Designing a minibinder against a maleylpyruvate isomerase family enzyme

The surface covered by this binder is mostly helical, with adjoining loops and short strands, and mixes aromatic and aliphatic side chains with many arginines. It belongs to a maleylpyruvate isomerase family mycothiol-dependent enzyme from a Chloroflexota bacterium, and the sequence shown may be a single domain of that protein. The binder, 94 residues long, meets it through helices 1 and 4.

Target sequence: MTAKMAEARTRRRITGEETWQIAATEYRRMLEPLRTLGEADWPLPTDCTAWDVRAMLGHLVGAVEGFARPPEMFHQYRAGAKLVRAGRTDGTRPVDGGNAVQVAERADATTSELIARYEVVIPRALRWRRRLRWIPASMDDDGGRFSMRELYDVVLTRDIWIHRVDISRATGRAMILTPP

Starting binder: DEDELYKKMMEFFTQAIKFIENGDKSPAEQEKLLKKPEKLIRLIAKYIKETDDEDDKEDLEEIIEVLEFLLDEAEDYDKELAKFNIKDVLDKIK

All structures here are models, and the effects on binding are computed estimates that no experiment has checked. Each step makes a change to the parent, meaning the best design so far, and is compared with that parent.

1. Q: What does E21W, in binder helix 1, do to the starting design?

A: Predicted affinity stays about the same. Glu21 forms a salt bridge with the target's Arg145, whereas tryptophan lies against the target's Tyr77 and Met139. The binder's Thr14 also gains contact with target Pro136. The added packing may roughly offset the lost charge pair. The parent keeps Glu21.

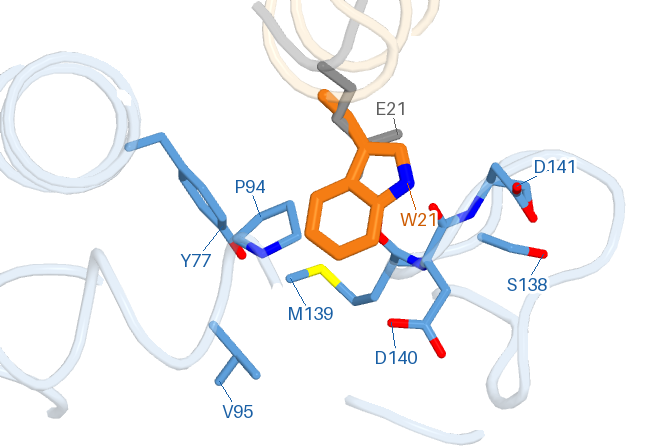
E21W beside target Tyr77, Met139 and their neighbors, with the old side chain gray, the new one orange and the target's residues blue. Each close-up shows one of several predicted models, with close polar atoms joined by dashes; some don't hold up in repeat predictions, and the text doesn't count them.

2. Q: How does the design fare with F13H, also in helix 1?

A: It ranks far worse. In the parent, Phe13 sits against a hydrophobic patch formed by the target's Phe74, Leu132 and Ile135. With histidine, the model cannot place the binder reliably, so there are no new contacts to compare. Histidine keeps a ring, but a smaller, polar one, which probably suits these oily neighbors poorly. Phe13 stays.

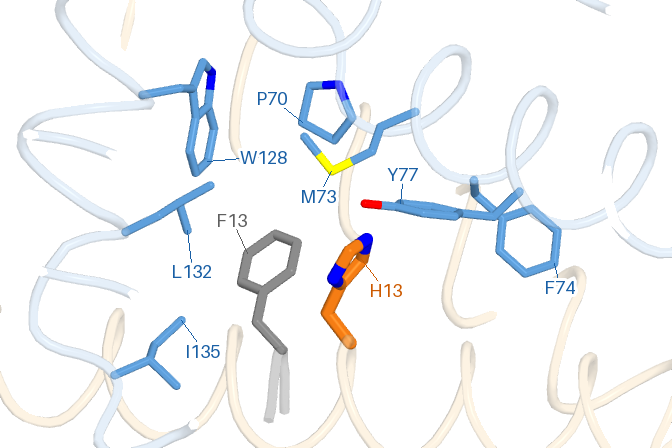
F13H among target residues including Phe74, Leu132 and Ile135.

3. Q: What follows from Y6I, near the start of helix 1?

A: Predicted affinity decreases sharply. The binder's Tyr6 rests against the target's Arg131, and the isoleucine variant has no dependable bound arrangement. An aromatic ring can lie along an arginine side chain and interact with its positive charge, which a branched aliphatic group cannot do as well. That may be what is missing, and the change is dropped.

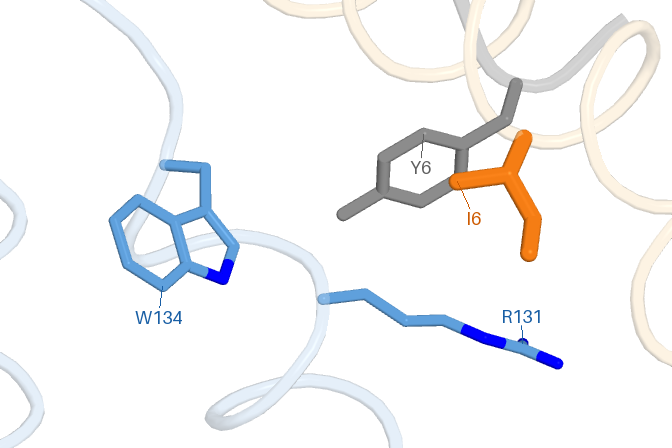
Y6I with target Arg131 and Trp134.

4. Q: Turning to binder helix 4, what is the effect of D59Q?

A: The variant ranks much worse than the parent. Asp59 makes salt bridges with the target's Arg124, Arg127 and Arg131 and packs against its Trp128. With glutamine, the binder's position becomes uncertain. A longer, neutral side chain could still form hydrogen bonds, but it offers no negative charge to this arginine cluster, a likely part of the loss. The parent is unchanged.

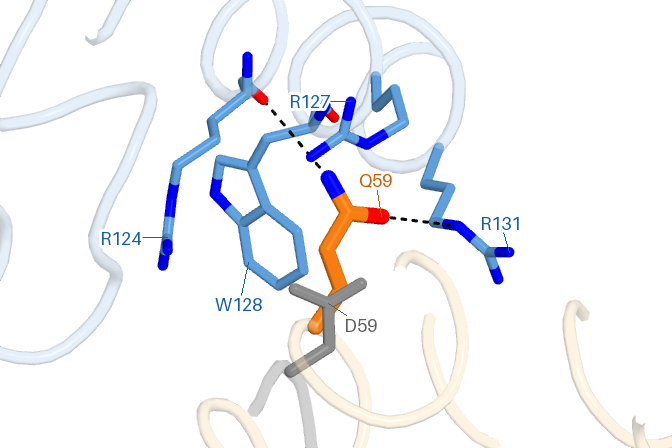
D59Q with target Arg124, Arg127, Trp128 and Arg131.

5. Q: Where does Y6V leave the design?

A: It ranks far worse, and no trustworthy complex emerges. Valine is shorter than the isoleucine of step 3 and likewise lacks a ring, so it probably cannot reproduce the way the binder's Tyr6 covers target Arg131. Its branching close to the backbone is also less favorable in a helix. Tyr6 is retained.

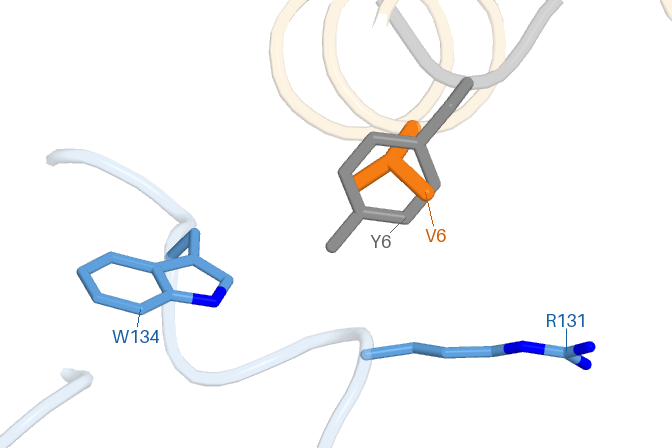
Y6V next to target Arg131 and Trp134.

6. Q: And what about Y6A?

A: There is a large decrease in predicted affinity, again without a well-defined binding mode. Alanine favors helices, so poor helix formation is unlikely to explain all the substitutions at binder position 6. What isoleucine, valine and alanine share is the loss of tyrosine's reach, ring and hydroxyl beside target Arg131, although these steps do not separate those features. The parent stands.

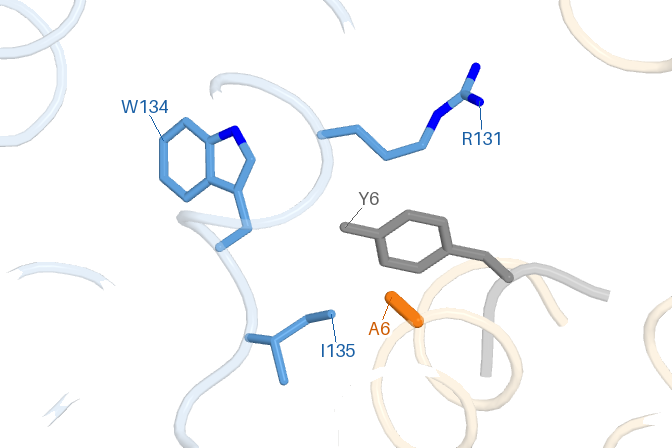
Y6A with target Arg131, Trp134 and Ile135.

7. Q: What happens with E62K in helix 4?

A: The design ranks far worse. The binder's Glu62 forms salt bridges with the target's Arg69 and Arg124, and packs against Arg69 and Pro71. The lysine variant cannot be positioned with confidence. Reversing the charge between these arginines would be expected to replace attraction with repulsion. Glu62 remains.

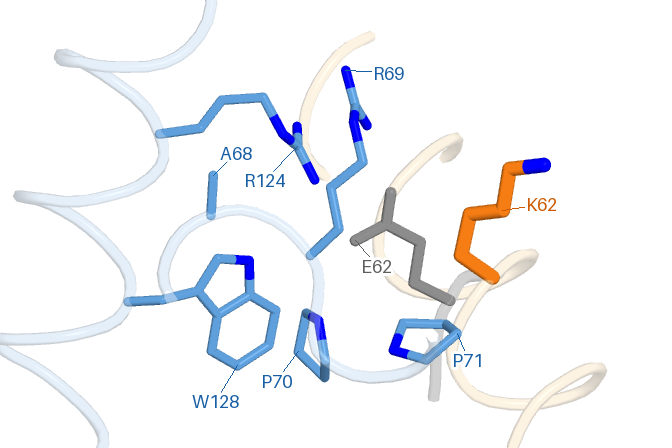
E62K, overlaid on the parent's pose, with target residues including Arg69, Pro71 and Arg124.

8. Q: How does T14G, in the middle of helix 1, compare with the parent?

A: Predicted affinity increases substantially. Thr14 only grazes the target's Ile135 and Pro136, and glycine is similarly faint in its contact with Ile135 and Ala137. Elsewhere, the binder's Tyr6 gains packing against target Trp128. These small differences do not account for so large a gain. Removing the side chain might let the helix settle more comfortably beside the target's loop, despite glycine's usual cost to helix stability. The T14G design becomes the parent.

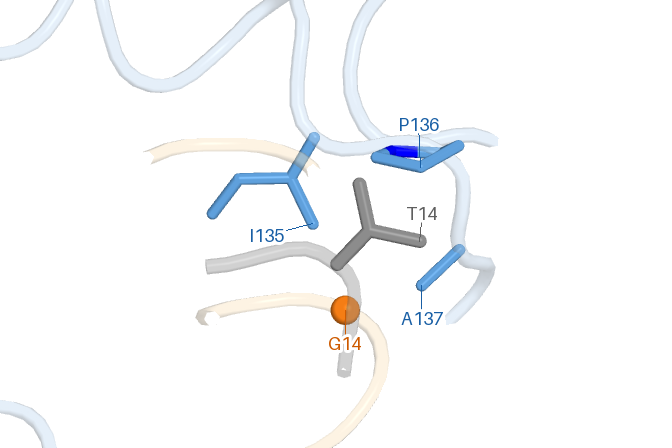
T14G beside target Ile135, Pro136 and Ala137.

9. Q: With Gly14 in place, what does E21Q do?

A: The ranking is essentially unchanged. In this parent, Glu21 packs against the target's Tyr77 and hydrogen-bonds to it, while glutamine merely brushes target Tyr77, Pro94 and Met139. Together with step 1, this suggests that binder position 21 is tolerant and that its charge contributes little overall. Glu21 is kept.

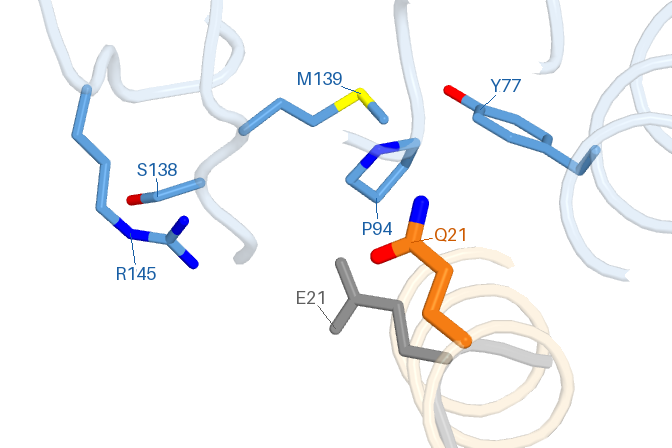
E21Q near target Tyr77, Pro94, Met139 and Arg145.

10. Q: What is the result of E62Y?

A: Predicted affinity decreases steeply. The parent's Glu62 pairs with the target's Arg69 and Arg124 and rests on its Pro71, but with tyrosine no reliable placement is found. Tyrosine is neutral, so the repulsion suggested for lysine cannot be the common explanation. Both changes remove the carboxylate, which these arginines appear to need. The parent carries on unaltered.

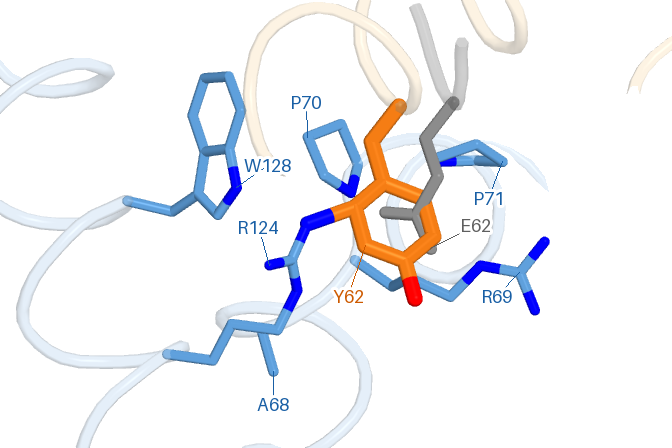
E62Y with target residues including Arg69, Pro71 and Arg124.

11. Q: How does I17M, in helix 1, affect the design?

A: It ranks far worse. Ile17 packs against the target's Tyr77 and Ile135, and methionine keeps Tyr77 but exchanges Ile135 for Met139. The binder's Glu58 gains packing on target Arg124. However, binder Met10 loses target Trp134, and binder Phe13 loses target Pro70 and Leu132. The longer, more flexible side chain seems to disturb the seating of its neighbors along helix 1. Ile17 stays.

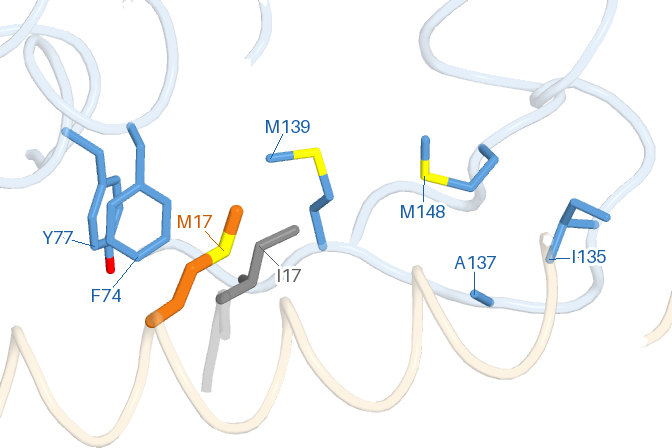
I17M among target residues including Tyr77, Ile135 and Met139.

12. Q: What comes of F13S?

A: A much worse ranking results. The parent's Phe13 now touches the target's Pro70 as well as Phe74, Leu132 and Ile135, while the serine variant yields no convincing complex. Small, polar serine would leave most of that hydrophobic patch uncovered, consistent with the histidine result in step 2. The change is discarded.

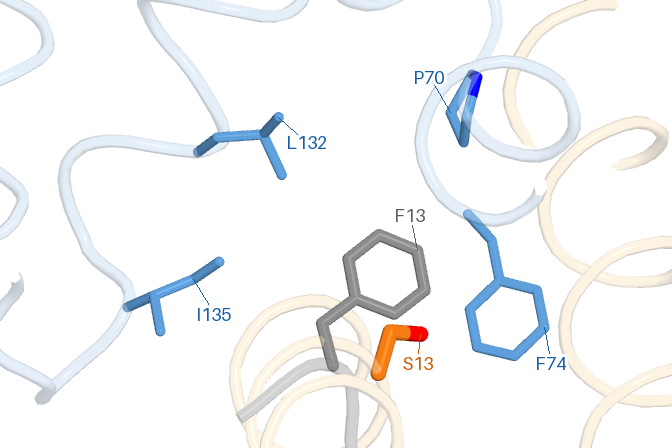
F13S with target Pro70, Phe74, Leu132 and Ile135.

13. Q: At the same position, what does F13M do?

A: Predicted affinity decreases, though less than with histidine or serine. Methionine preserves packing against the target's Phe74, Leu132 and Ile135 but loses Pro70, and binder Tyr6 loses target Trp128. New packing of binder Ile17, Glu58 and Glu62 against target Phe74, Arg124 and Arg69, respectively, does not make up the difference. A large nonpolar side chain appears sufficient to hold the pose, with phenylalanine's broad ring filling the site better. Phe13 is retained.

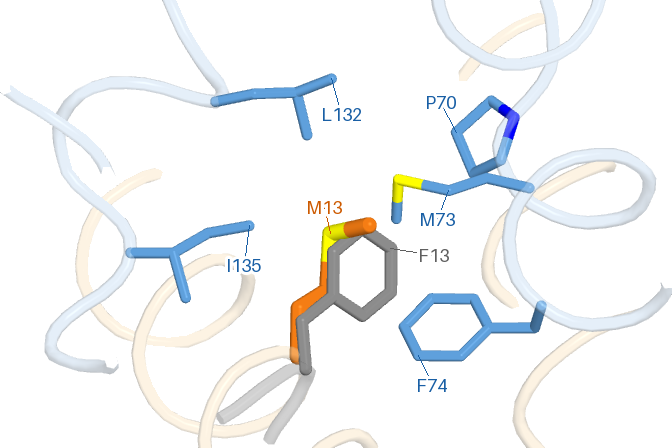
F13M with target Pro70, Met73, Phe74, Leu132 and Ile135.

14. Q: What is the effect of M10Y, one turn earlier in helix 1?

A: Predicted affinity increases. Met10 packs against the target's Leu132, Trp134 and Ile135, and tyrosine keeps Trp134 and Ile135 while trading Leu132 for Arg131. Its ring plausibly suits a site flanked by arginine and tryptophan. Other contacts also shift and may contribute. Binder Ile17 moves from target Tyr77 and Ile135 to Phe74 and Met148, binder Asp56 gains a salt bridge with target Arg127, and binder Glu58 loses one with target Arg69. The new parent carries T14G+M10Y.

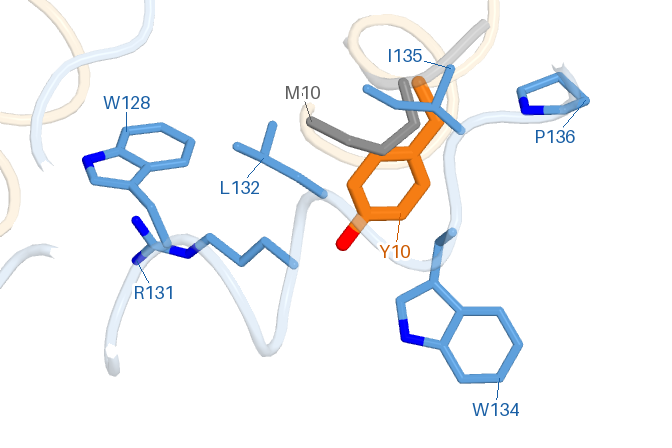
M10Y among target residues including Arg131, Leu132, Trp134 and Ile135.

15. Q: How does the design respond to F69M in helix 4?

A: It ranks far worse. The binder's Phe69 packs against the target's Phe74, His75 and Arg78. Methionine keeps Phe74 and His75 and adds Pro71, but its packing on Arg78 gives way to a hydrogen bond involving the backbone. Binder Phe13 also loses target Pro70, and the salt bridges from binder Asp56 to target Arg127 and from binder Glu65 to target Arg69 disappear. The flat ring may brace helix 4 in a way that a flexible chain cannot. Phe69 stays.

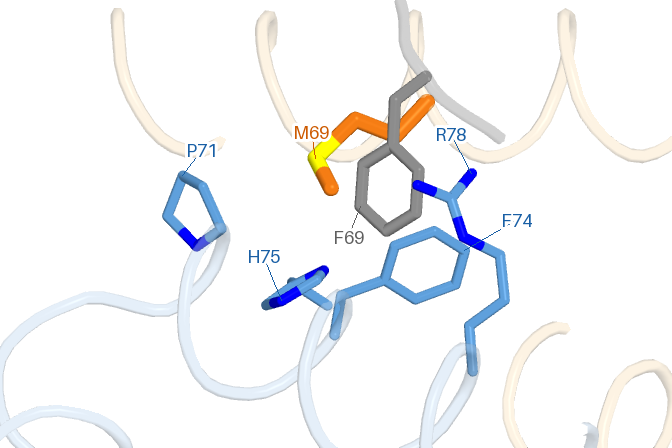
F69M with target Pro71, Phe74, His75 and Arg78.

16. Q: What does D59I do to the parent?

A: Predicted affinity decreases. Isoleucine packs against the target's Trp128 and Arg131 but cannot form the salt bridges that Asp59 makes with target Arg124, Arg127 and Arg131. Binder Asp56 also loses its bridge to target Arg127, and binder Glu62 and Ile63 lose packing on target Arg69 and Trp128, respectively, although binder Ile17 regains target Tyr77. As with glutamine, the missing charge is the likely cost. The milder loss here could reflect hydrophobic packing or the different parent. Asp59 is kept.

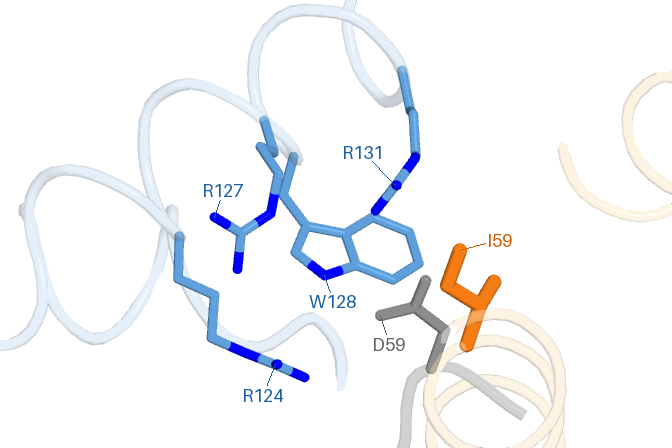
D59I with target Arg124, Arg127, Trp128 and Arg131.

The best design overall is T14G+M10Y, which ranks far better than the start and has a confidently predicted interface.

Final binder: DEDELYKKMYEFFGQAIKFIENGDKSPAEQEKLLKKPEKLIRLIAKYIKETDDEDDKEDLEEIIEVLEFLLDEAEDYDKELAKFNIKDVLDKIK

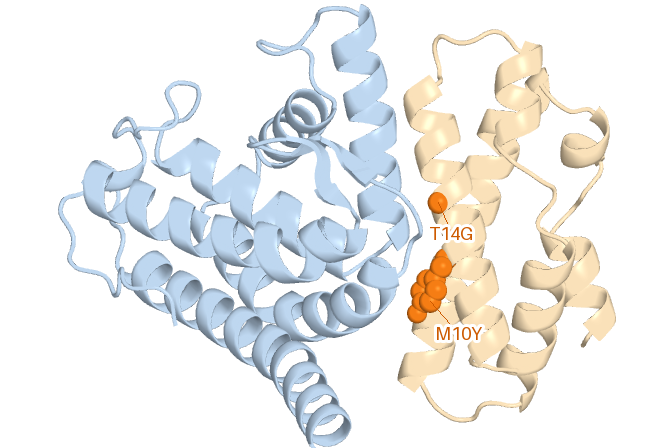
The whole final complex, with the target pale blue, the binder pale orange and the side chains that differ from the start shown as orange spheres.

For this target, the predictions favor a binder that covers the hydrophobic surface and supplies acidic partners to the arginines beside it. On binder helix 1, they favor Phe13 against target Pro70, Phe74, Leu132 and Ile135, with isoleucine rather than methionine at position 17. Tyrosine is preferred at binder position 6, against target Trp128 and Arg131, and at position 10, against target Arg131, Trp134 and Ile135. Glycine outranks threonine at position 14, for reasons that remain unclear, while position 21 accepts glutamate, glutamine or tryptophan.

On binder helix 4, the predictions favor Asp59 facing target Arg124, Arg127 and Arg131, Glu62 between target Arg69 and Arg124, and Phe69 against target Phe74, His75 and Arg78. They argue against removing or reversing those negative charges, putting polar side chains at binder position 13, or replacing the rings at positions 6, 13 and 69 with aliphatic side chains or methionine.